The target is a quercetin dioxygenase-like cupin family protein from Faecalicoccus.

Target sequence: MIRNFPRGEVMPLKNMLMYGPGQSLSKNFVETENFSMEMYSLWKDGELQIATQDRDMFITCLEGAVIVSVSGKEVYIVRAEESLLLPGNEVVRIVAKENCKFVMINTK

Starting binder sequence: GPLPVDPADKDTTLNGKPLTFEPVPGSDGNEYTADVEARGNYGDPDDTEPKRYRVTARRNPDYPSLWYISAELL

In silico complex, binder last:
């Protein structure tokens, strides 16, 4: 069951997490063995590193831009209103190119 | 429902640190805070000095099921 999200209500999702210098705020909406969905706000140059394991990673940028590096090889820039799907069994590094908000879904 | 934030849950983090929210006295359930110690620059591997933050969750008057979450350095 998805938590921290009202049913039948249109949400201004970008307003849920605010920016602050050097900060990463995150909110998880669901976490199971096979599925996770969470939102991040990330100050410019802030960084996350995530091993995708046996799950695909779907990133959709709500605001700003992120640089996404896959196992130190592929590099992508995902801007607001853009999305990126990555395969499992990778190490993914996400760096805020500018202050950004994004949703990350990991699923089999 | 899913609101307010569950203080026993790891649903919300600051700089990778899970938060435990407490109600603000006198806010009628409209404001919660969590004080946490975390790295001050999450993306800078050379900045490992811990800093103290206050994370605030405020009820959104236009969307009463939604919490605005922000953090400030103490």
């Amino acid at each position: 069951m998805i938590r921290n999200f009202p049913r039948g209500e249109v949400m201004p999702l970008k307003n849920m997490l605010m920016y602050g210098p050097g900060q990463s705020l995150s909110k998880n909406f669901v976490e199971t063995e096979n599925f996770s969905m969470e939102m991040y706000s990330l100050w410019k140059d802030g960084e996350l590193q995530i091993a995708t394991q046996d799950r695909d990673m779907f990133i959709t940028c709500l605001e700003g831009a992120v640089i996404v590096s896959v196992s130190g090889k592929e590099v992508y820039i995902v801007r607001a209103e853009e999305s990126l799907l990555l395969p499992g069994n990778e190490v993914v590094r996400i760096v805020a190119k500018e202050n950004c908000k994004f949703v990350m879904i990991n699923t089999k | 429902g899913p609101l307010p934030v569950d203080p026993a849950d790891k649903d919300t983090t600051l700089n990778g640190k899970p938060l435990t929210f407490e109600p603000v006295p006198g806010s009628d359930g409209n404001e919660y805070t969590a004080d946490v110690e975390a790295r001050g620059n999450y993306g800078d591997p050379d900045d490992t000095e811990p800093k103290r933050y206050r994370v605030t969750a405020r009820r959104n008057p236009d969307y009463p099921s939604l919490w605005y979450i922000s953090a400030e350095l103490l």

All structures and effects described here are computed predictions, unverified by experiment.

## Mutant 1

Problem: Binder I69 pairs its backbone with target M16 and M18 and rests against L17, L25 and K27, while binder E72 grazes target Q23. What does I69L/E72Y do?

Solution: Predicted affinity is lower, so the starting design remains the parent sequence. The mutant cannot be placed reliably on the target, leaving the cause open.

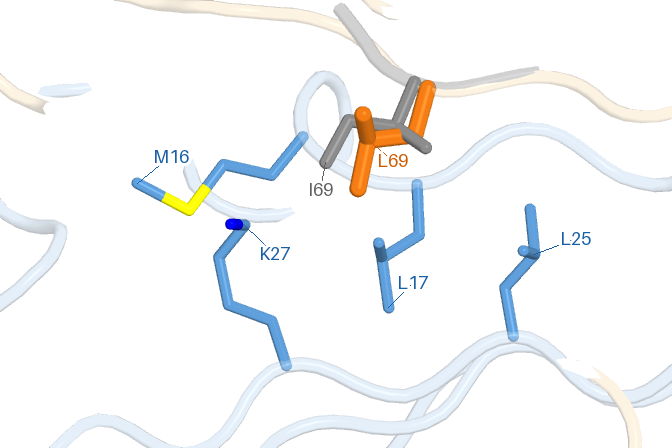
I69L beside target M16, L17, L25 and K27, with the old side chain gray, the new one orange and target residues blue. Here and below, any dashes link polar atoms that lie close in one sampled model; some don't hold up in repeat predictions, and the text doesn't count them.

## Mutant 2

Problem: On the binder's first strand, T12 hydrogen-bonds to target K27, and L14 lies against target Q23 and L25. How does T12N/L14F fare?

Solution: It ranks far lower, with no dependable binding geometry. Phenylalanine may crowd the site, or asparagine may support the strand less well than threonine.

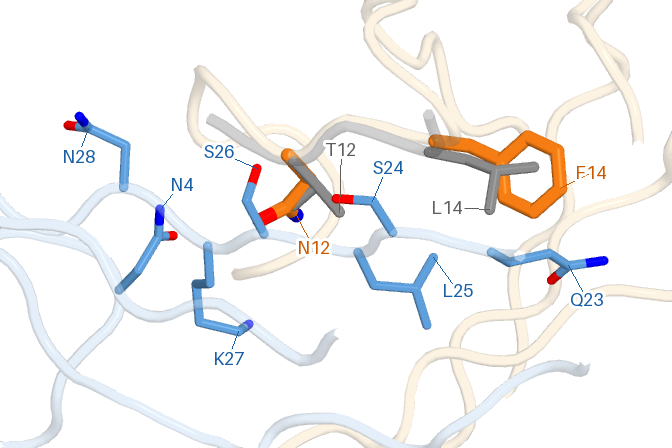
T12N/L14F along target Q23 to N28.

## Mutant 3

Problem: Binder P2 has no lasting target contact, whereas L66, on the fourth strand, meets target M11, P12 and M16. What follows from P2D/L66Y?

Solution: The pair is predicted to be roughly neutral and is not kept. Y66 retains those contacts, adds target N15 and hydrogen-bonds to the backbone of P12 and M16. Binder A71 loses its bond to target Q23, perhaps offsetting the gain.

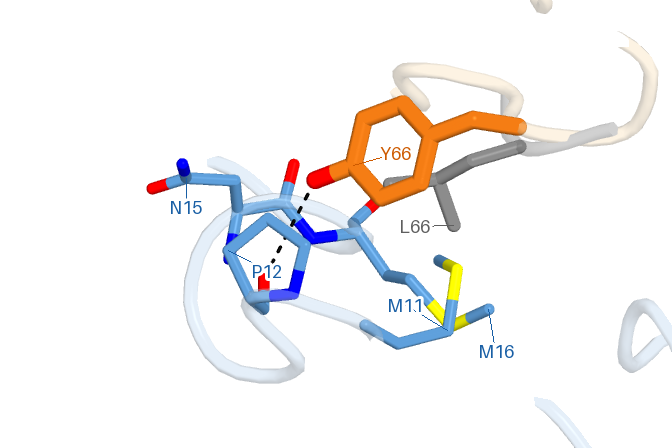
L66Y with target M11, P12, N15 and M16.

## Mutant 4

Problem: Binder loop residue G40 brushes target G22, and binder I69 sits against target L17, L25 and K27. What is the effect of G40P/I69F?

Solution: It is expected to enhance affinity greatly and becomes the parent sequence. F69 keeps the backbone pairing and trades packing with target L25 for M16. Binder N15 gains hydrogen bonds to target G22 and S24. P40 still makes little contact but may stiffen its loop, although neither change is tested alone.

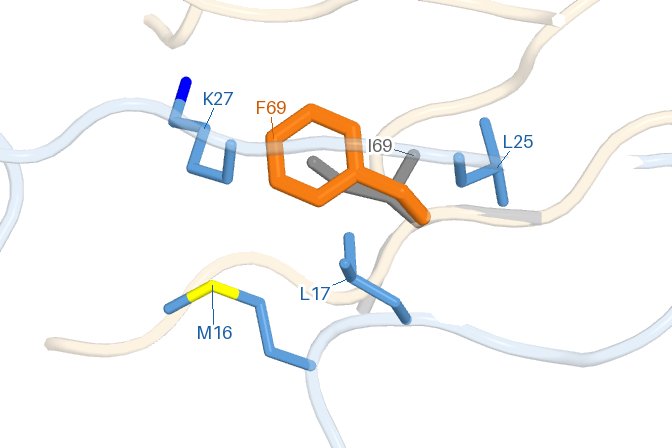
I69F among target M16, L17, L25 and K27.

## Mutant 5

Problem: Binder K10 lacks a persistent contact, Y68 leans on target N15 and M16, and F69 meets target M16, L17 and K27. Where does K10H/Y68A/F69I rank?

Solution: It ranks higher, and all three changes pass into the parent sequence. H10 stays unengaged, A68 only skims the target, and I69 again meets target L17 and L25. The contacts do not explain the gain, but it suggests that F69 is dispensable alongside P40.

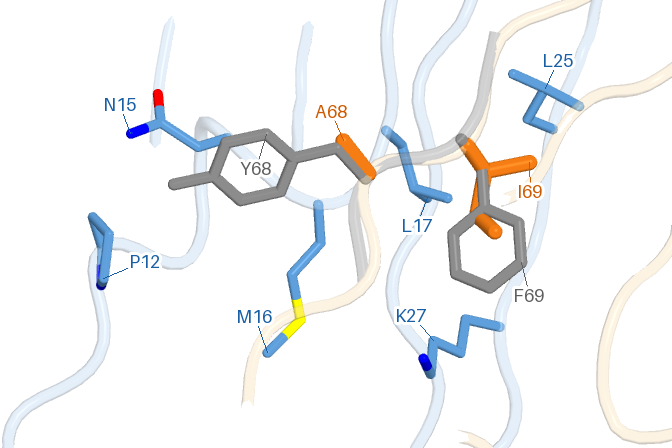
Y68A/F69I near target N15, M16, L17, L25 and K27.

## Mutant 6

Problem: Binder D11 hydrogen-bonds to target N4 and N28, and binder N15 to target G22 and S24. What happens with D11N/N15S?

Solution: Predicted affinity is much lower. N11 keeps the backbone bond to N28 but loses the bond to N4. S15 reaches target Q23, yet retains only the S24 backbone pairing from the old network. Serine may be too short, and removing a negative charge near target R3 may also cost.

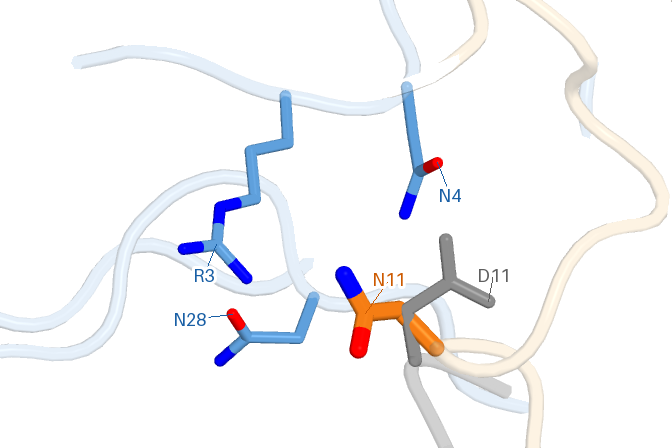
D11N beside target R3, N4 and N28.

## Mutant 7

Problem: Binder D9 forms a salt bridge with target R3, T12 skims target S26 and K27, and I69 contacts target L17 and L25. How does D9P/T12W/I69E compare?

Solution: It is predicted to be strongly deleterious, and no reliable complex emerges. Plausibly, glutamate is costly to bury against leucines, while proline cannot replace the salt bridge.

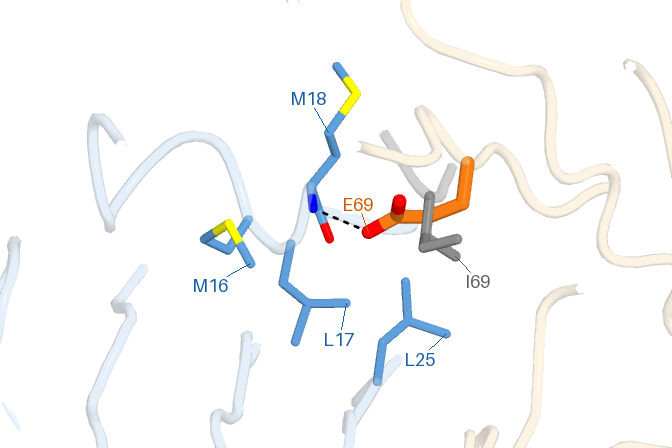
I69E facing target M16, L17, M18 and L25.

## Mutant 8

Problem: Binder L14 touches target Q23 and L25, and binder G43 shares a backbone hydrogen bond with target D45. What does L14M/G43A do?

Solution: It is expected to reduce affinity sharply. M14 keeps the same partners, but A43 loses the D45 bond, and binder N15 loses its side-chain bonds. The loop may need a backbone shape that glycine adopts more easily, though methionine could also contribute.

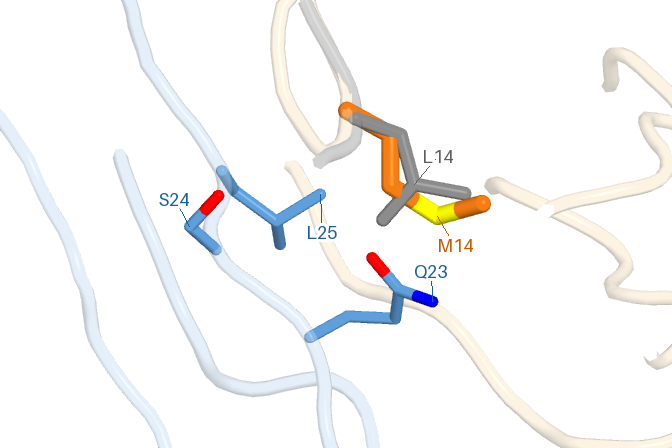
L14M next to target Q23, S24 and L25.

## Mutant 9

Problem: Binder loop residue N41 hydrogen-bonds to target G22, S24 and E47 and touches G46. Binder S65 touches target P6 and bonds to E9. What comes of N41L/S65K?

Solution: The mutant ranks far lower, although K65 forms a salt bridge with E9. L41 keeps the G22 backbone bond but loses those to S24 and E47, and binder N15 again loses bonds. This polar network probably outweighs the added charge pair.

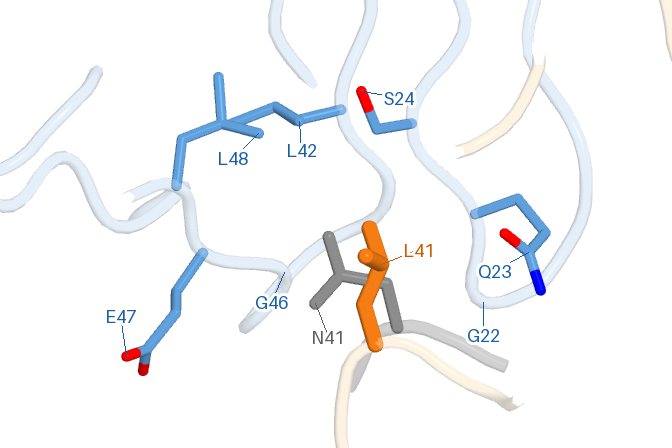
N41L amid target G22, Q23, S24, G46 and E47.

## Mutant 10

Problem: Binder loop residues P4 and A8 make no sustained target contact, while N41 links target G22 and S24 with E47. How does P4E/A8S/N41P fare?

Solution: It is predicted to destabilize the complex severely. E4 and S8 remain unengaged, and P41 merely rests on S24. A likely reason is that proline has neither a backbone NH nor a polar side chain.

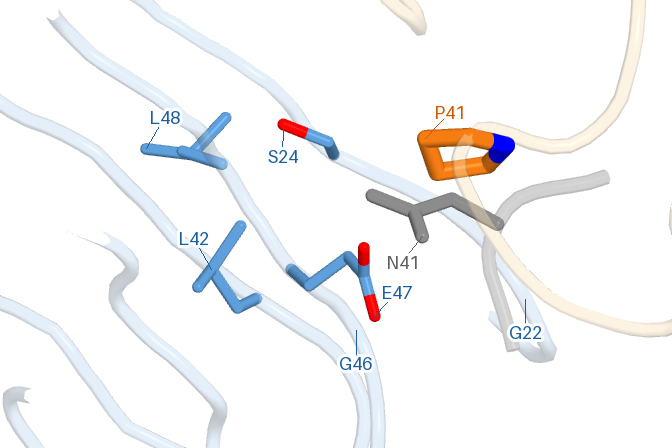
N41P near target G22, S24, G46 and E47.

## Mutant 11

Problem: Binder D11 bonds to target N4 and N28, N41 bonds to target G22, S24 and E47, and I69 meets target L17 and L25. What about D11Y/N41I/I69F?

Solution: Predicted affinity is lower. All three keep their backbone pairing, but the bonds to N4, S24 and E47 disappear, and F69 exchanges target L25 for K27. I41 reaches target L42 and L48, hydrophobic contacts that may compensate only partly.

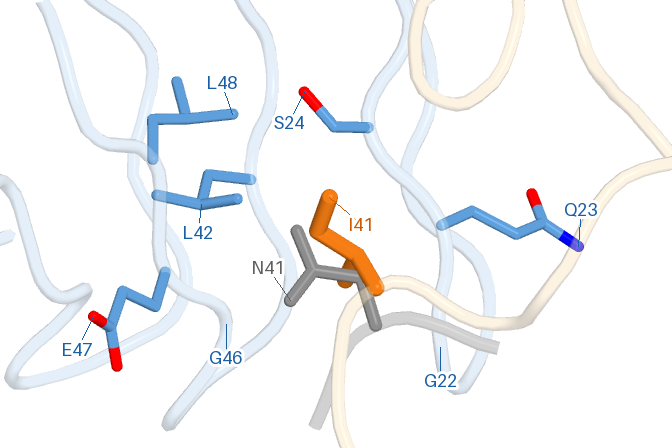
N41I with target G22, Q23, S24, L42 and L48.

## Mutant 12

Problem: Binder N15 bonds to target G22 and S24, and binder loop residue Y42 lies against target P21, G22 and W43. Where does N15Y/Y42H rank?

Solution: It ranks far lower, and its placement is uncertain. Tyrosine may be too bulky for the asparagine site, while histidine offers less hydrophobic surface at position 42.

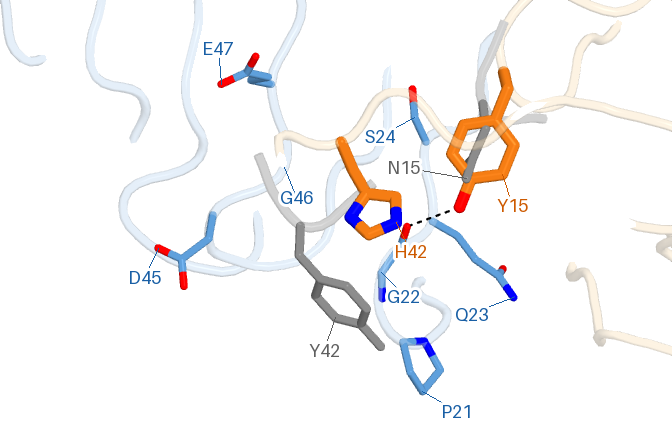
N15Y/Y42H beside target P21 to S24 and D45 to E47.

## Mutant 13

Problem: Binder D9 pairs with target R3, and the backbone of binder A71 bonds to target Q23. What is the effect of D9W/A71N?

Solution: The changes are expected to reduce affinity greatly. N71 still bonds to Q23, but W9 only grazes target N4. The lost salt bridge is a plausible cause, though binder N15 and Y42 also shed contacts.

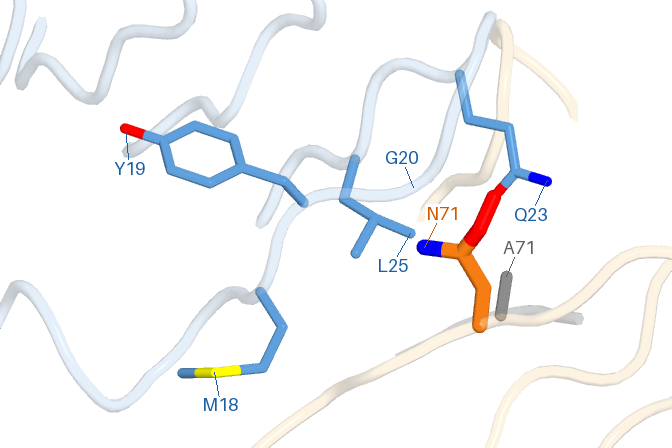
A71N near target M18, Q23 and L25.

## Mutant 14

Problem: Binder N41 bonds to target G22, S24 and E47, N60 has no regular partner, and Y63 rests on target P12. How does N41P/N60D/Y63H compare?

Solution: It is predicted to be deleterious. H63 keeps the P12 contact and D60 brushes target N15, but P41 only lies against G22. As with the other replacements of N41, lost hydrogen bonds probably contribute.

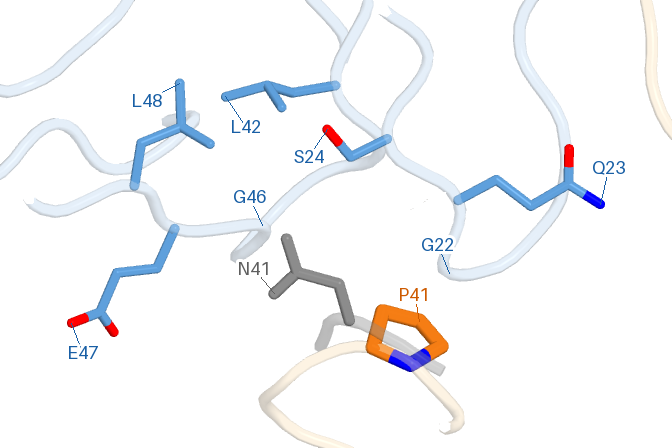
N41P among target G22, Q23, S24 and E47.

## Mutant 15

Problem: Binder T13 bonds to target S26, L14 contacts target Q23 and L25, and L66 covers target M11, P12, N15 and M16. What follows from T13K/L14Y/L66E?

Solution: Predicted affinity is far lower, with no trustworthy structure. Glutamate seems ill suited to this largely nonpolar patch, but either first-strand change could also be responsible.

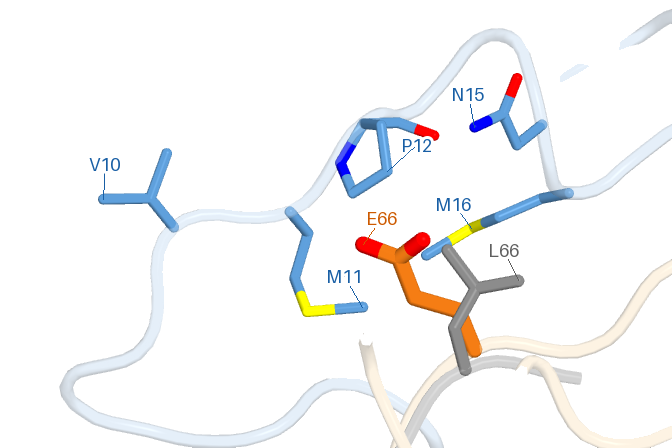
L66E, laid onto the parent's pose, beside target M11, P12, N15 and M16.

## Mutant 16

Problem: Binder N15 bonds to target G22 and S24, S65 contacts target P6 and E9, and W67 skims target M16 and K27. What does N15H/S65Y/W67I do?

Solution: It is predicted to destabilize the complex substantially. H15 keeps the G22 bond and backbone pairing but loses the side-chain bonds to S24. Y65 touches E9 without bonding, and I67 remains peripheral. The rings probably fit these polar sites less well than the smaller residues.

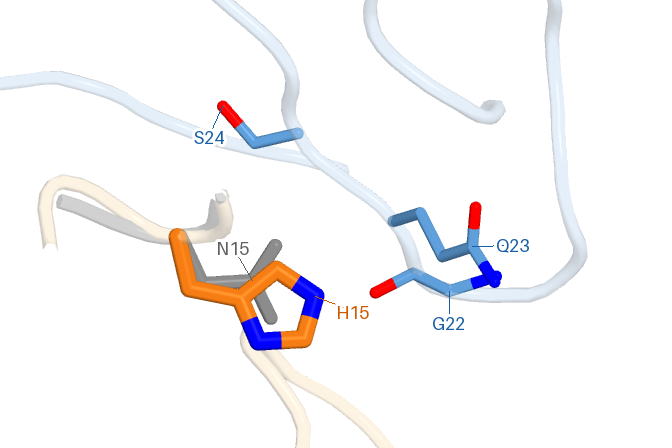
N15H with target G22, Q23 and S24.

## What the target wants

The best design overall is mutant 5, which carries K10H/G40P/Y68A and ranks far higher than the start, with a confidently modelled interface.

Final sequence: GPLPVDPADHDTTLNGKPLTFEPVPGSDGNEYTADVEARPNYGDPDDTEPKRYRVTARRNPDYPSLWAISAELL

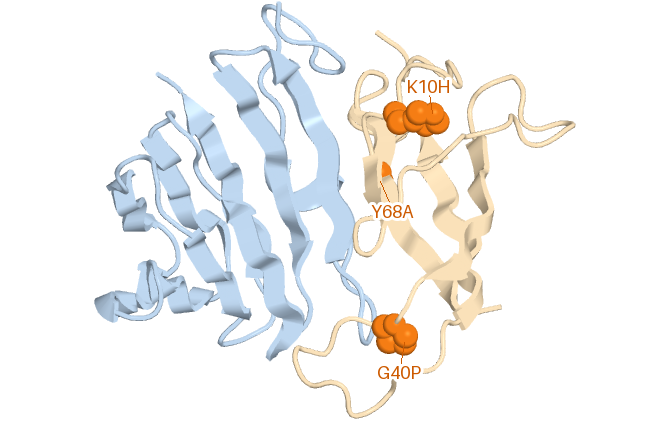
The final complex, with the target pale blue, the binder pale orange and side chains that differ from the start as orange spheres.

The predictions favor backbone pairing of binder D11, T13 and N15 with target N28, S26 and S24, and of binder I69 with target M16 and M18. Around target G22 and S24, they favor asparagine at binder positions 15 and 41, with P40, aromatic Y42 and G43 completing the latter's loop. Acidic D9 suits target R3, and small, polar S65 suits target E9.

Binder L14, L66 and I69 supply hydrophobic packing against the target's leucines and methionines. Tyrosine appears tolerated at 66 and phenylalanine at 69, while position 68 seems to need no ring.

Because the changes come in groups, these preferences are inferences. The predictions argue against putting charges on the nonpolar patches, removing the R3 salt bridge, or trading the asparagines' hydrogen bonds for extra packing.